User: A leucine near the end of a helix sits in the middle of this site on a lipoate-protein ligase from Euryarchaeota. How does the starting nanobody meet it?

Target: MKIFEYKPIGGKLISISFNYSNSIFSEVKIYGDFFIFPEEAIEILEKSIEGKSYSELSDTIDNFLSLGVRFYGITKQDLIEVFRGAINEK

Starting nanobody: QVQLQESGGGLVQPGGSLRLSCAASGFTFRDNFMSWVRQAPGEGREWVSSIIVASGSTYYADSVKGRFTIARDNVKNTLYLLMDSLKSDDTAVYYCARLSLRTGELSWGQGTQVTVSS

Computed backbone of the complex, before any changes:
């Protein structure tokens, strides 16, 4: 189980936890001081990342944004960066 | 089998109105975040409006606020977009889309053309 936190400059804290096996995410949780709208979408995003590689995150997030899901306090790039930092952690 | 079928597009003059419909089947209608998304020729997709079907809470892009109204009919399992005060910039293919708030399944309709031209 990996646990990682990231506070972007000018943004809100993002906390994540996940298992990472064969470069595939499982048991994903995303939380922190940001808001997501609708609130129900955060658990759905967690489930949508499960079974995926890091390289698939950008398209996964874009699908949510294209439907009008919105993040407040963080950006798409902030989400991608927190996962990148987590998989590179020593 | 999930289906989203848009209708109601057409040619309209600036200042005119249209009502788009999206008939939904193959899923529990109330458990969804549903959206209208448009794509003009040569452009990327642009989000227009969304509704949380269960609560009826509605959301709009700034470019359409005050002109467009999203609505749903829980008896007919149908999503609507009432478009008033149409402008040439509203010309696009309009897609109905849904995100299941239970499963995360993403579904898109085939689109309906709206053309605003004098």
């Amino acid at each position: 189980m990996k646990i990682f936190e990231y506070k972007p400059i000018g943004g809100k804290l993002i906390s994540i936890s996940f298992n990472y096996s064969n470069s595939i995410f499982s048991e994903v949780k995303i939380y922190g001081d940001f808001f997501i709208f609708p609130e129900e979408a955060i658990e759905i995003l967690e489930k949508s990342i499960e079974g995926k590689s890091y390289s698939e995150l950008s398209d996964t997030i874009d699908n949510f944004l294209s439907l009008g899901v919105r993040f407040y306090g963080i950006t798409k790039q902030d989400l991608i960066e927190v996962f990148r930092g987590a998989i590179n952690e020593k | 089998q999930v289906q989203l079928q848009e209708s109601g597009g057409g040619l309209v003059q600036p200042g005119g109105s249209l009502r788009l419909s999206c008939a939904a089947s193959g899923f529990t209608f109330r458990d969804n975040f549903m959206s209208w998304v448009r794509q003009a020729p040569g452009e990327g997709r642009e989000w227009v409006s969304s509704i949380i079907v269960a609560s009826g809470s509605t959301y709009y892009a700034d470019s359409v606020k005050g002109r467009f109204t999203i609505a749903r009919d829980n008896v007919k399992n149908t999503l609507y977009l009432l478009m008033d005060s149409l402008k040439s910039d509203d010309t696009a293919v309009y897609y109905c889309a849904r995100l299941s708030l239970r499963t995360g399944e993403l579904s898109w309709g085939q689109g309906t053309q709206v053309t605003v031209s004098s």

Model: That is target Leu67, and binder Phe33, Ser35, Trp47, Leu99, Leu106 and Trp108 surround it, while binder Ser35 and Ser50 hydrogen-bond to its backbone. Numbering is sequential along each chain. All structures and binding outcomes here are computed predictions, not measurements.

User: What about changing binder phenylalanine 33 to methionine and serine 35 to aspartate? Both touch target Leu67, and the ring also meets target Pro38.

Model: Predicted binding is greatly reduced, and no reliable pose emerges. Burying a charge beside a leucine may be costly, but neither replacement is tested alone.

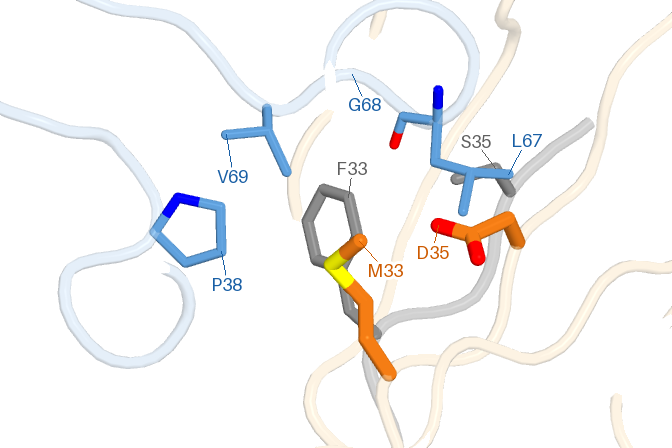
Phenylalanine 33 to methionine and serine 35 to aspartate, with old side chains gray, new ones orange, and target residues, including Pro38 and Leu67, blue. Here and below, any dashes link polar atoms that lie close in one sampled model; the discussion ignores those that don't recur across predictions.

User: And phenylalanine 33 to lysine, leucine 101 to asparagine and leucine 106 to asparagine? Leu101 grazes target Ile44, and Leu106 rests on target Asn63 and Leu67.

Model: This is a far poorer predicted binder, with no dependable placement. Making these hydrophobic side chains polar probably suits the greasy patch badly.

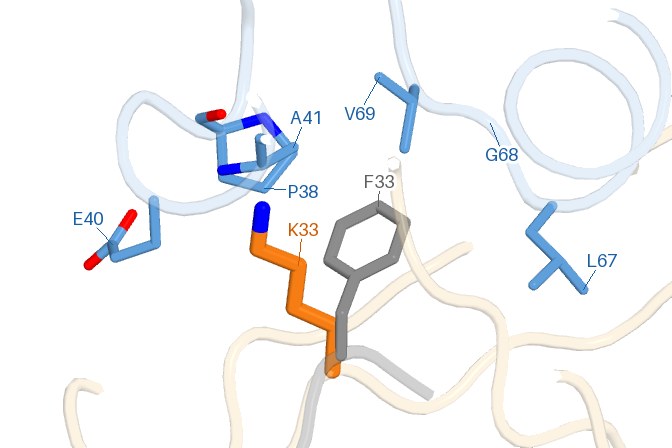
Phenylalanine 33 to lysine, overlaid on the earlier pose near target Pro38, Glu40 and Leu67.

User: How about phenylalanine 33 to histidine, serine 100 to threonine and glycine 104 to threonine? The latter two, in CDR3, brush target Ile44, and Gly104 also target Ser48.

Model: Predicted binding falls sharply. The pose is uncertain, so contacts cannot explain why.

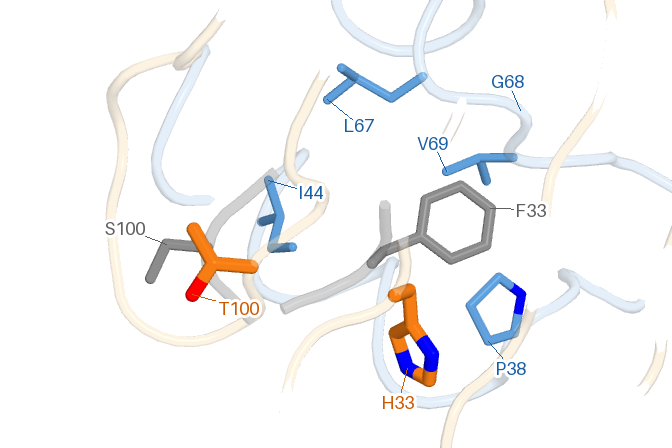
Phenylalanine 33 to histidine and serine 100 to threonine, with target Pro38, Ile44 and Leu67.

User: In CDR2, what of valine 53 to alanine and tyrosine 59 to phenylalanine? Val53 has no stable contact, and Tyr59 lies against target Phe37.

Model: Predicted binding is improved, and both replacements carry forward. Phe59 touches target Phe37 and Pro38. Binder Ser57 gains a hydrogen bond to target Glu40, and the backbones of binder Thr103 and Gly104 bond to target Lys52 and Asn63. The loops may settle better, through either replacement.

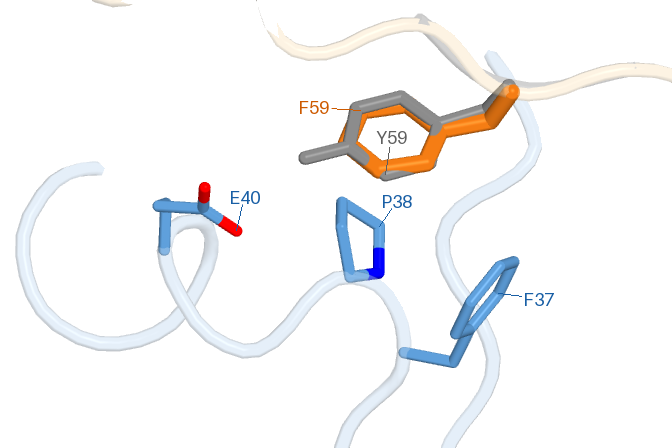
Tyrosine 59 to phenylalanine, beside target Phe37, Pro38 and Glu40.

User: What does serine 35 to asparagine do? The serine now packs against target Leu67.

Model: It greatly reduces predicted binding relative to the best design so far. Asn35 keeps that contact, but binder Ser50 loses its bond to the Leu67 backbone, and binder Phe59 leaves target Phe37. The larger side chain may crowd the pocket.

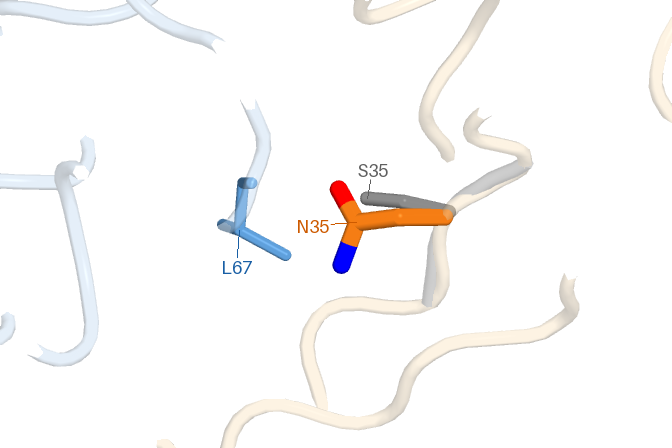
Serine 35 to asparagine, beside target Leu67.

User: And alanine 97 to phenylalanine with glycine 104 to asparagine? Ala97 just reaches target Leu67, and the Gly104 backbone bonds to target Asn63.

Model: The design is a much poorer predicted binder and lacks a trustworthy pose. Either position may have too little room.

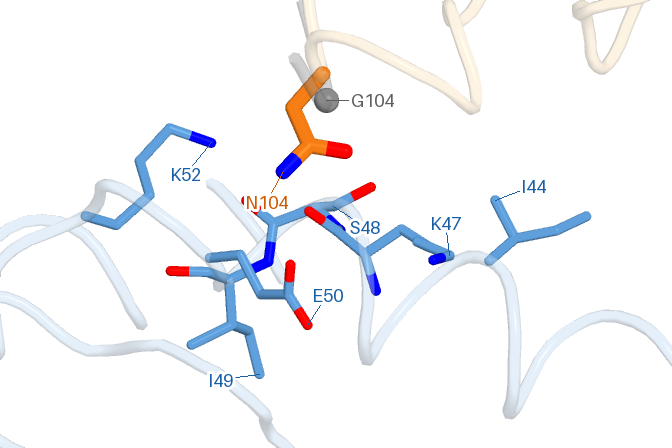
Glycine 104 to asparagine, overlaid on the earlier pose near target Ile44, Ser48 and Lys52.

User: What about phenylalanine 33 to histidine, serine 57 to leucine and glycine 104 to glutamine? On the target, Phe33 touches Leu67 and Val69, while the other two bond to Glu40 and Asn63.

Model: Predicted binding drops steeply, with no reliable pose. Leucine cannot make serine's side-chain hydrogen bond, though any of these replacements could be responsible.

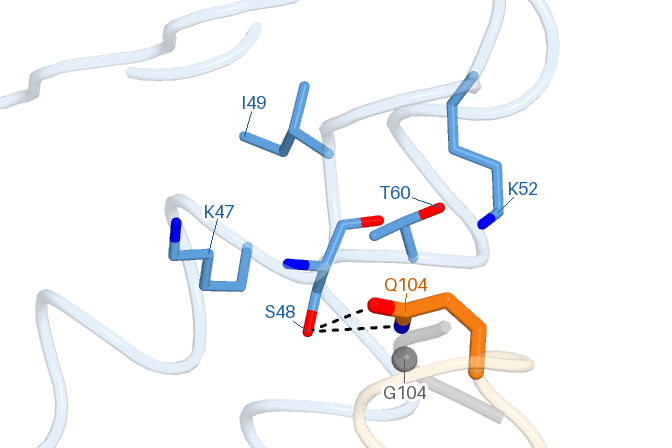
Glycine 104 to glutamine, near target Lys47, Ser48 and Lys52.

User: How does serine 35 to threonine fare against target Leu67?

Model: Predicted binding is reduced. Thr35 still touches that leucine and binder Leu99 gains target Ile44, but the CDR3 backbone bonds to target Lys52 and Asn63 disappear. The extra methyl may nudge the binder aside.

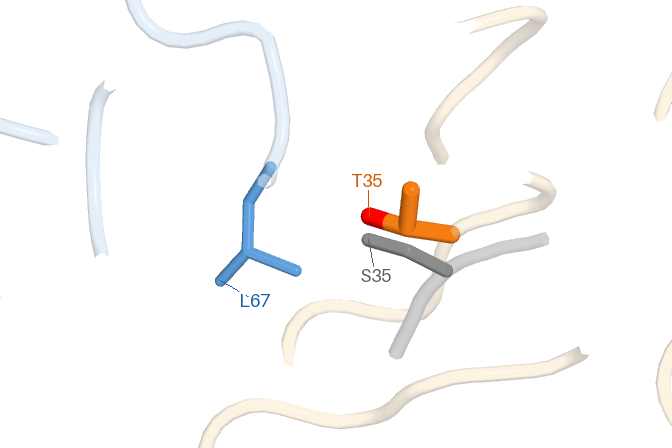
Serine 35 to threonine, beside target Leu67.

User: Suppose serine 35 to threonine comes with leucine 101 to proline and arginine 102 to tyrosine? Leu101 rests on target Ile44, and Arg102 has no lasting contact.

Model: Predicted binding is essentially unchanged, and the replacements are not kept. Pro101 holds target Ile44, Tyr102 grazes target Lys47, binder Leu99 meets target Asn63, and the binder's Gly104 backbone bonds to target Ser48. The loop changes together seem to offset the threonine.

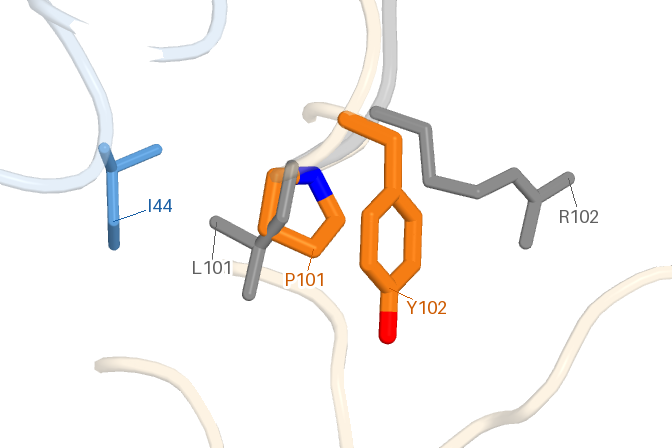
Leucine 101 to proline and arginine 102 to tyrosine, with target Ile44.

User: And serine 50 to asparagine? This serine hydrogen-bonds to the backbone of target Leu67.

Model: That gives a poorer predicted binder. Asn50 keeps the bond and binder Leu99 gains target Ile44, but bonds to target Glu40, Lys52 and Asn63 are lost. Fitting the longer side chain probably displaces the loops.

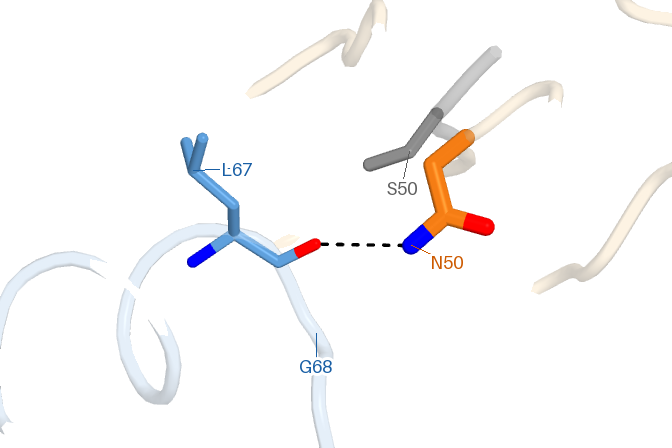
Serine 50 to asparagine, by target Leu67 and Gly68.

User: What of serine 57 to asparagine, where the serine bonds to target Glu40?

Model: Predicted binding is reduced. Asn57 finds no stable partner, suggesting that the short hydroxyl is better placed for that carboxylate.

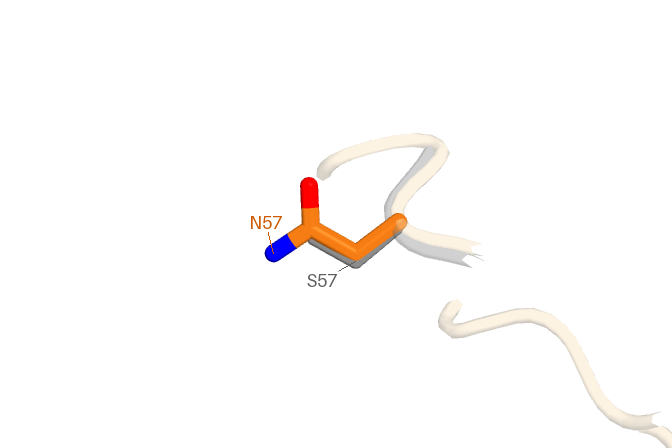
Serine 57 to asparagine, with no target residue near enough to draw.

User: And leucine 106 to histidine? The leucine lies against target Asn63 and Leu67.

Model: This is a better predicted binder, and His106 carries forward. It touches target Leu67 in a shifted pose. Binder Ser35 trades packing on Leu67 for a bond to its backbone, while binder Phe33 and Trp47 each lose a Leu67 interaction and gain target Gly68 and Arg70, respectively. The benefit may come from this reseating.

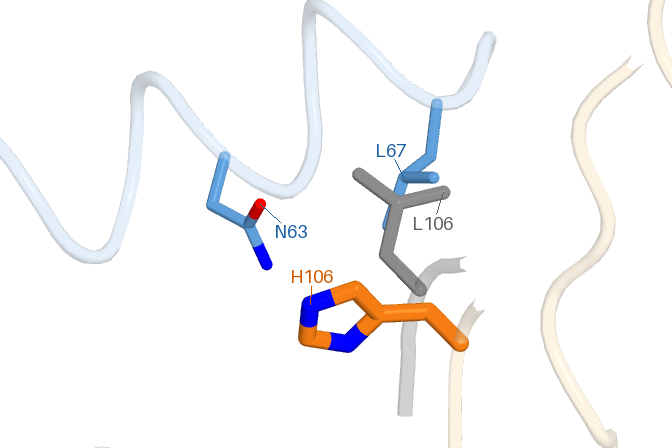
Leucine 106 to histidine, with target Asn63 and Leu67.

User: How about arginine 98 to glutamine and glycine 104 to glutamate? They lightly touch target Leu67 and Ile44, respectively.

Model: Predicted binding is greatly reduced. Gln98 has no stable contact. Glu104 meets target Ile44 and forms a salt bridge with target Lys47, but sits near target Glu43. Charge repulsion, lost glycine flexibility or the missing arginine could outweigh the bridge.

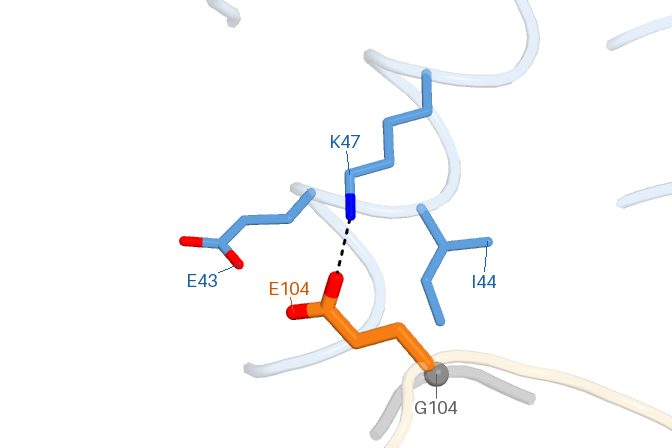
Glycine 104 to glutamate, among target Glu43, Ile44 and Lys47.

User: What about leucine 99 to isoleucine? The leucine sits against target Phe64.

Model: The result is a far poorer predicted binder. Ile99 touches target Ile44, Phe64 and Leu67, and binder Ser50 regains its Leu67 bond, while binder His106 loses that leucine. These contacts do not explain so large a drop.

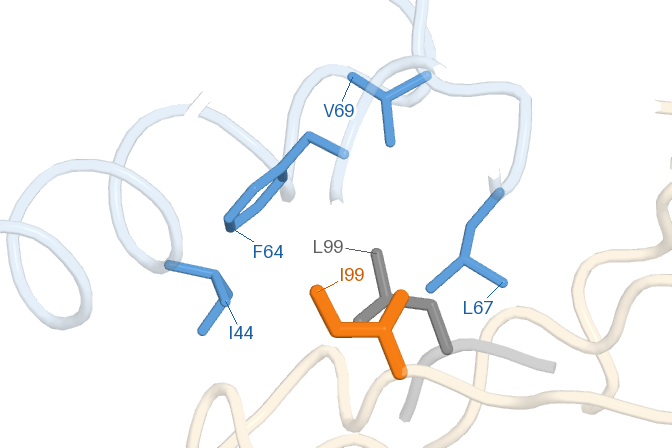
Leucine 99 to isoleucine, with target Ile44, Phe64 and Leu67.

User: And serine 35 to asparagine, isoleucine 52 to leucine and phenylalanine 59 to isoleucine? Their target partners are the Leu67 backbone, Pro38 and Phe37, respectively.

Model: Predicted binding falls a long way. Those contacts persist, and Asn35 adds packing on target Leu67, Ile59 reaches target Arg70, and binder Leu52 and Ser57 meet target Phe37. Asn35 is a plausible cause, given its earlier effect alone.

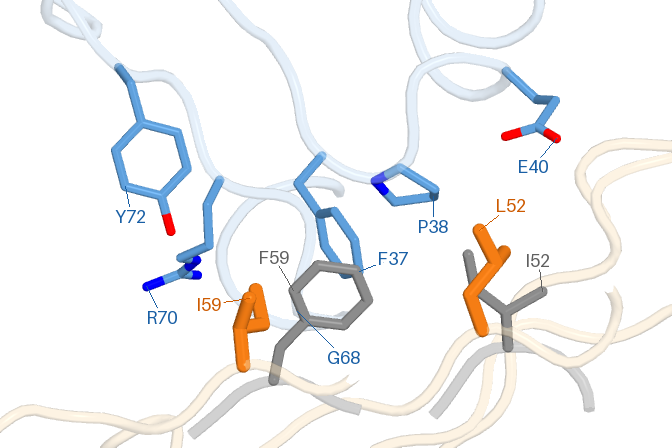
Phenylalanine 59 to isoleucine and isoleucine 52 to leucine, near target Phe37, Pro38 and Arg70.

User: What of phenylalanine 33 to tyrosine, isoleucine 52 to threonine and phenylalanine 59 to tyrosine? Phe33 covers target Pro38, Gly68 and Val69, Ile52 touches target Pro38, and Phe59 target Phe37.

Model: Predicted binding is improved, making this the best design so far. Tyr33 packs against target Pro38, Leu67 and Val69 and bonds to the Leu67 backbone. Thr52 meets target Pro38 and Glu40, and Tyr59 that same proline. Binder Ser35 and Trp47 gain Leu67 contacts, though Trp47 leaves target Arg70 and binder His106 leaves Leu67. A ring that also hydrogen-bonds may help, but its share is not isolated.

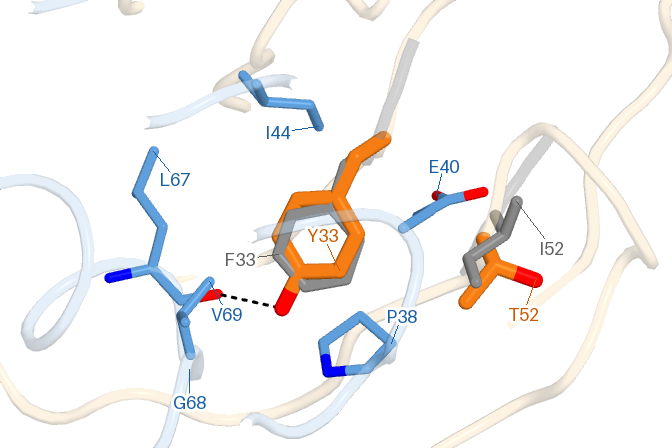
Phenylalanine 33 to tyrosine and isoleucine 52 to threonine, with target Pro38, Glu40 and Leu67.

User: And serine 100 to methionine? The serine only brushes target Ile44.

Model: Predicted binding is greatly reduced, and the placement becomes uncertain. A small residue here may support the shape of CDR3.

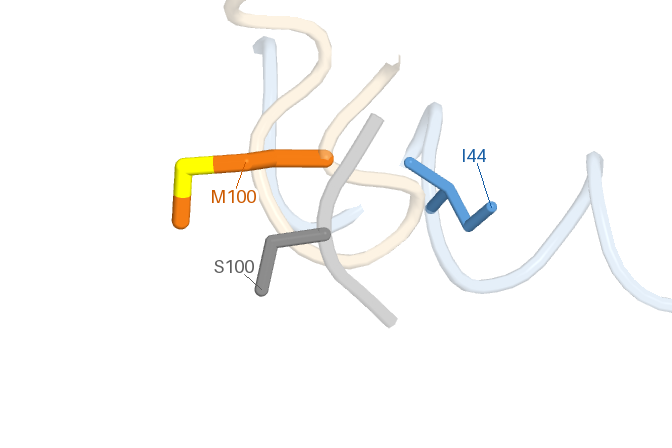
Serine 100 to methionine, overlaid on the earlier pose near target Ile44.

User: How about serine 35 to proline and tyrosine 59 to leucine? Ser35 touches and bonds to target Leu67, and Tyr59 rests on target Pro38.

Model: This design is a much poorer predicted binder. Pro35 still touches Leu67 but cannot donate a hydrogen bond, and Leu59 meets target Phe37 and Tyr72. Binder Tyr33 and Trp47 lose their Leu67 bonds, with Tyr33 gaining target Phe37 and Gly68. The broken network probably contributes.

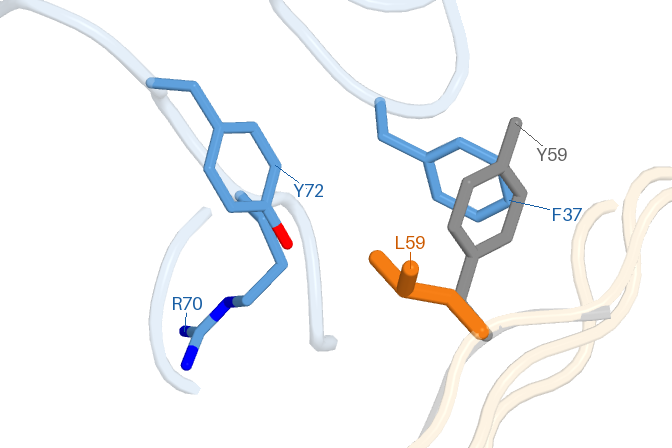
Tyrosine 59 to leucine, near target Phe37, Arg70 and Tyr72.

User: What about threonine 52 to tyrosine, alanine 54 to lysine and glycine 104 to serine? Thr52 touches target Pro38 and Glu40, and the Ala54 and Gly104 backbones bond to target Glu40 and Ser48.

Model: Predicted binding drops sharply. Tyr52 keeps only target Glu40, Lys54 has no stable contact, and Ser104 grazes target Ile44. Binder Tyr33 slips from target Leu67 to Gly68, and binder Ser35 loses its Leu67 packing. Added bulk may pry the loops away.

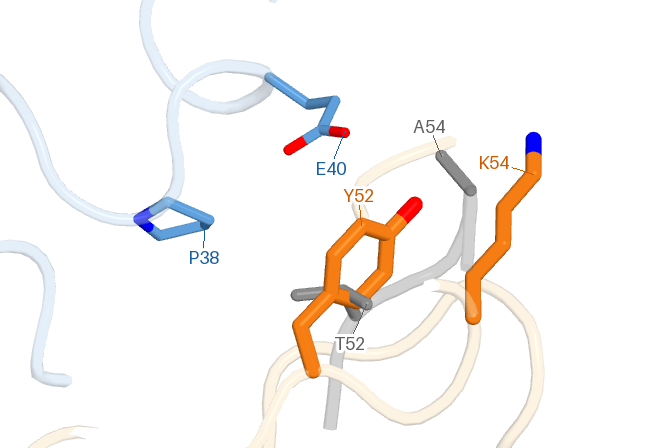
Threonine 52 to tyrosine and alanine 54 to lysine, by target Pro38 and Glu40.

User: Which design is best overall, and what does this target want?

Model: The best combines phenylalanine 33 to tyrosine, isoleucine 52 to threonine, valine 53 to alanine and leucine 106 to histidine, with position 59 back to tyrosine. It is a far better predicted binder than the start, with a confidently modelled interface.

Final nanobody: QVQLQESGGGLVQPGGSLRLSCAASGFTFRDNYMSWVRQAPGEGREWVSSITAASGSTYYADSVKGRFTIARDNVKNTLYLLMDSLKSDDTAVYYCARLSLRTGEHSWGQGTQVTVSS

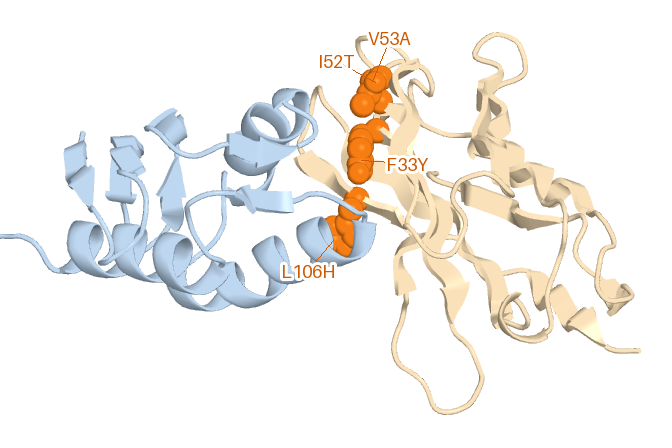
The final complex, with the target pale blue, the binder pale orange and side chains that differ from the start as orange spheres.

The predictions favor enclosing target Leu67 with binder Tyr33, Trp47, Ala97, Leu99 and Trp108, while binder Tyr33, Ser35, Trp47 and Ser50 hydrogen-bond to its backbone. They prefer small serines at binder positions 35, 50, 57 and 100, leucine over isoleucine at 99, and histidine at 106, beside target Asn63. In CDR2, they favor an aromatic ring at 59 near target Pro38 and compact residues at 52 to 54 against target Glu40.

They disfavor extra bulk at binder positions 35, 50 and 100. Methionine, lysine or histidine at 33 and replacements of Gly104 also look best avoided, though that evidence comes only from designs with several changes.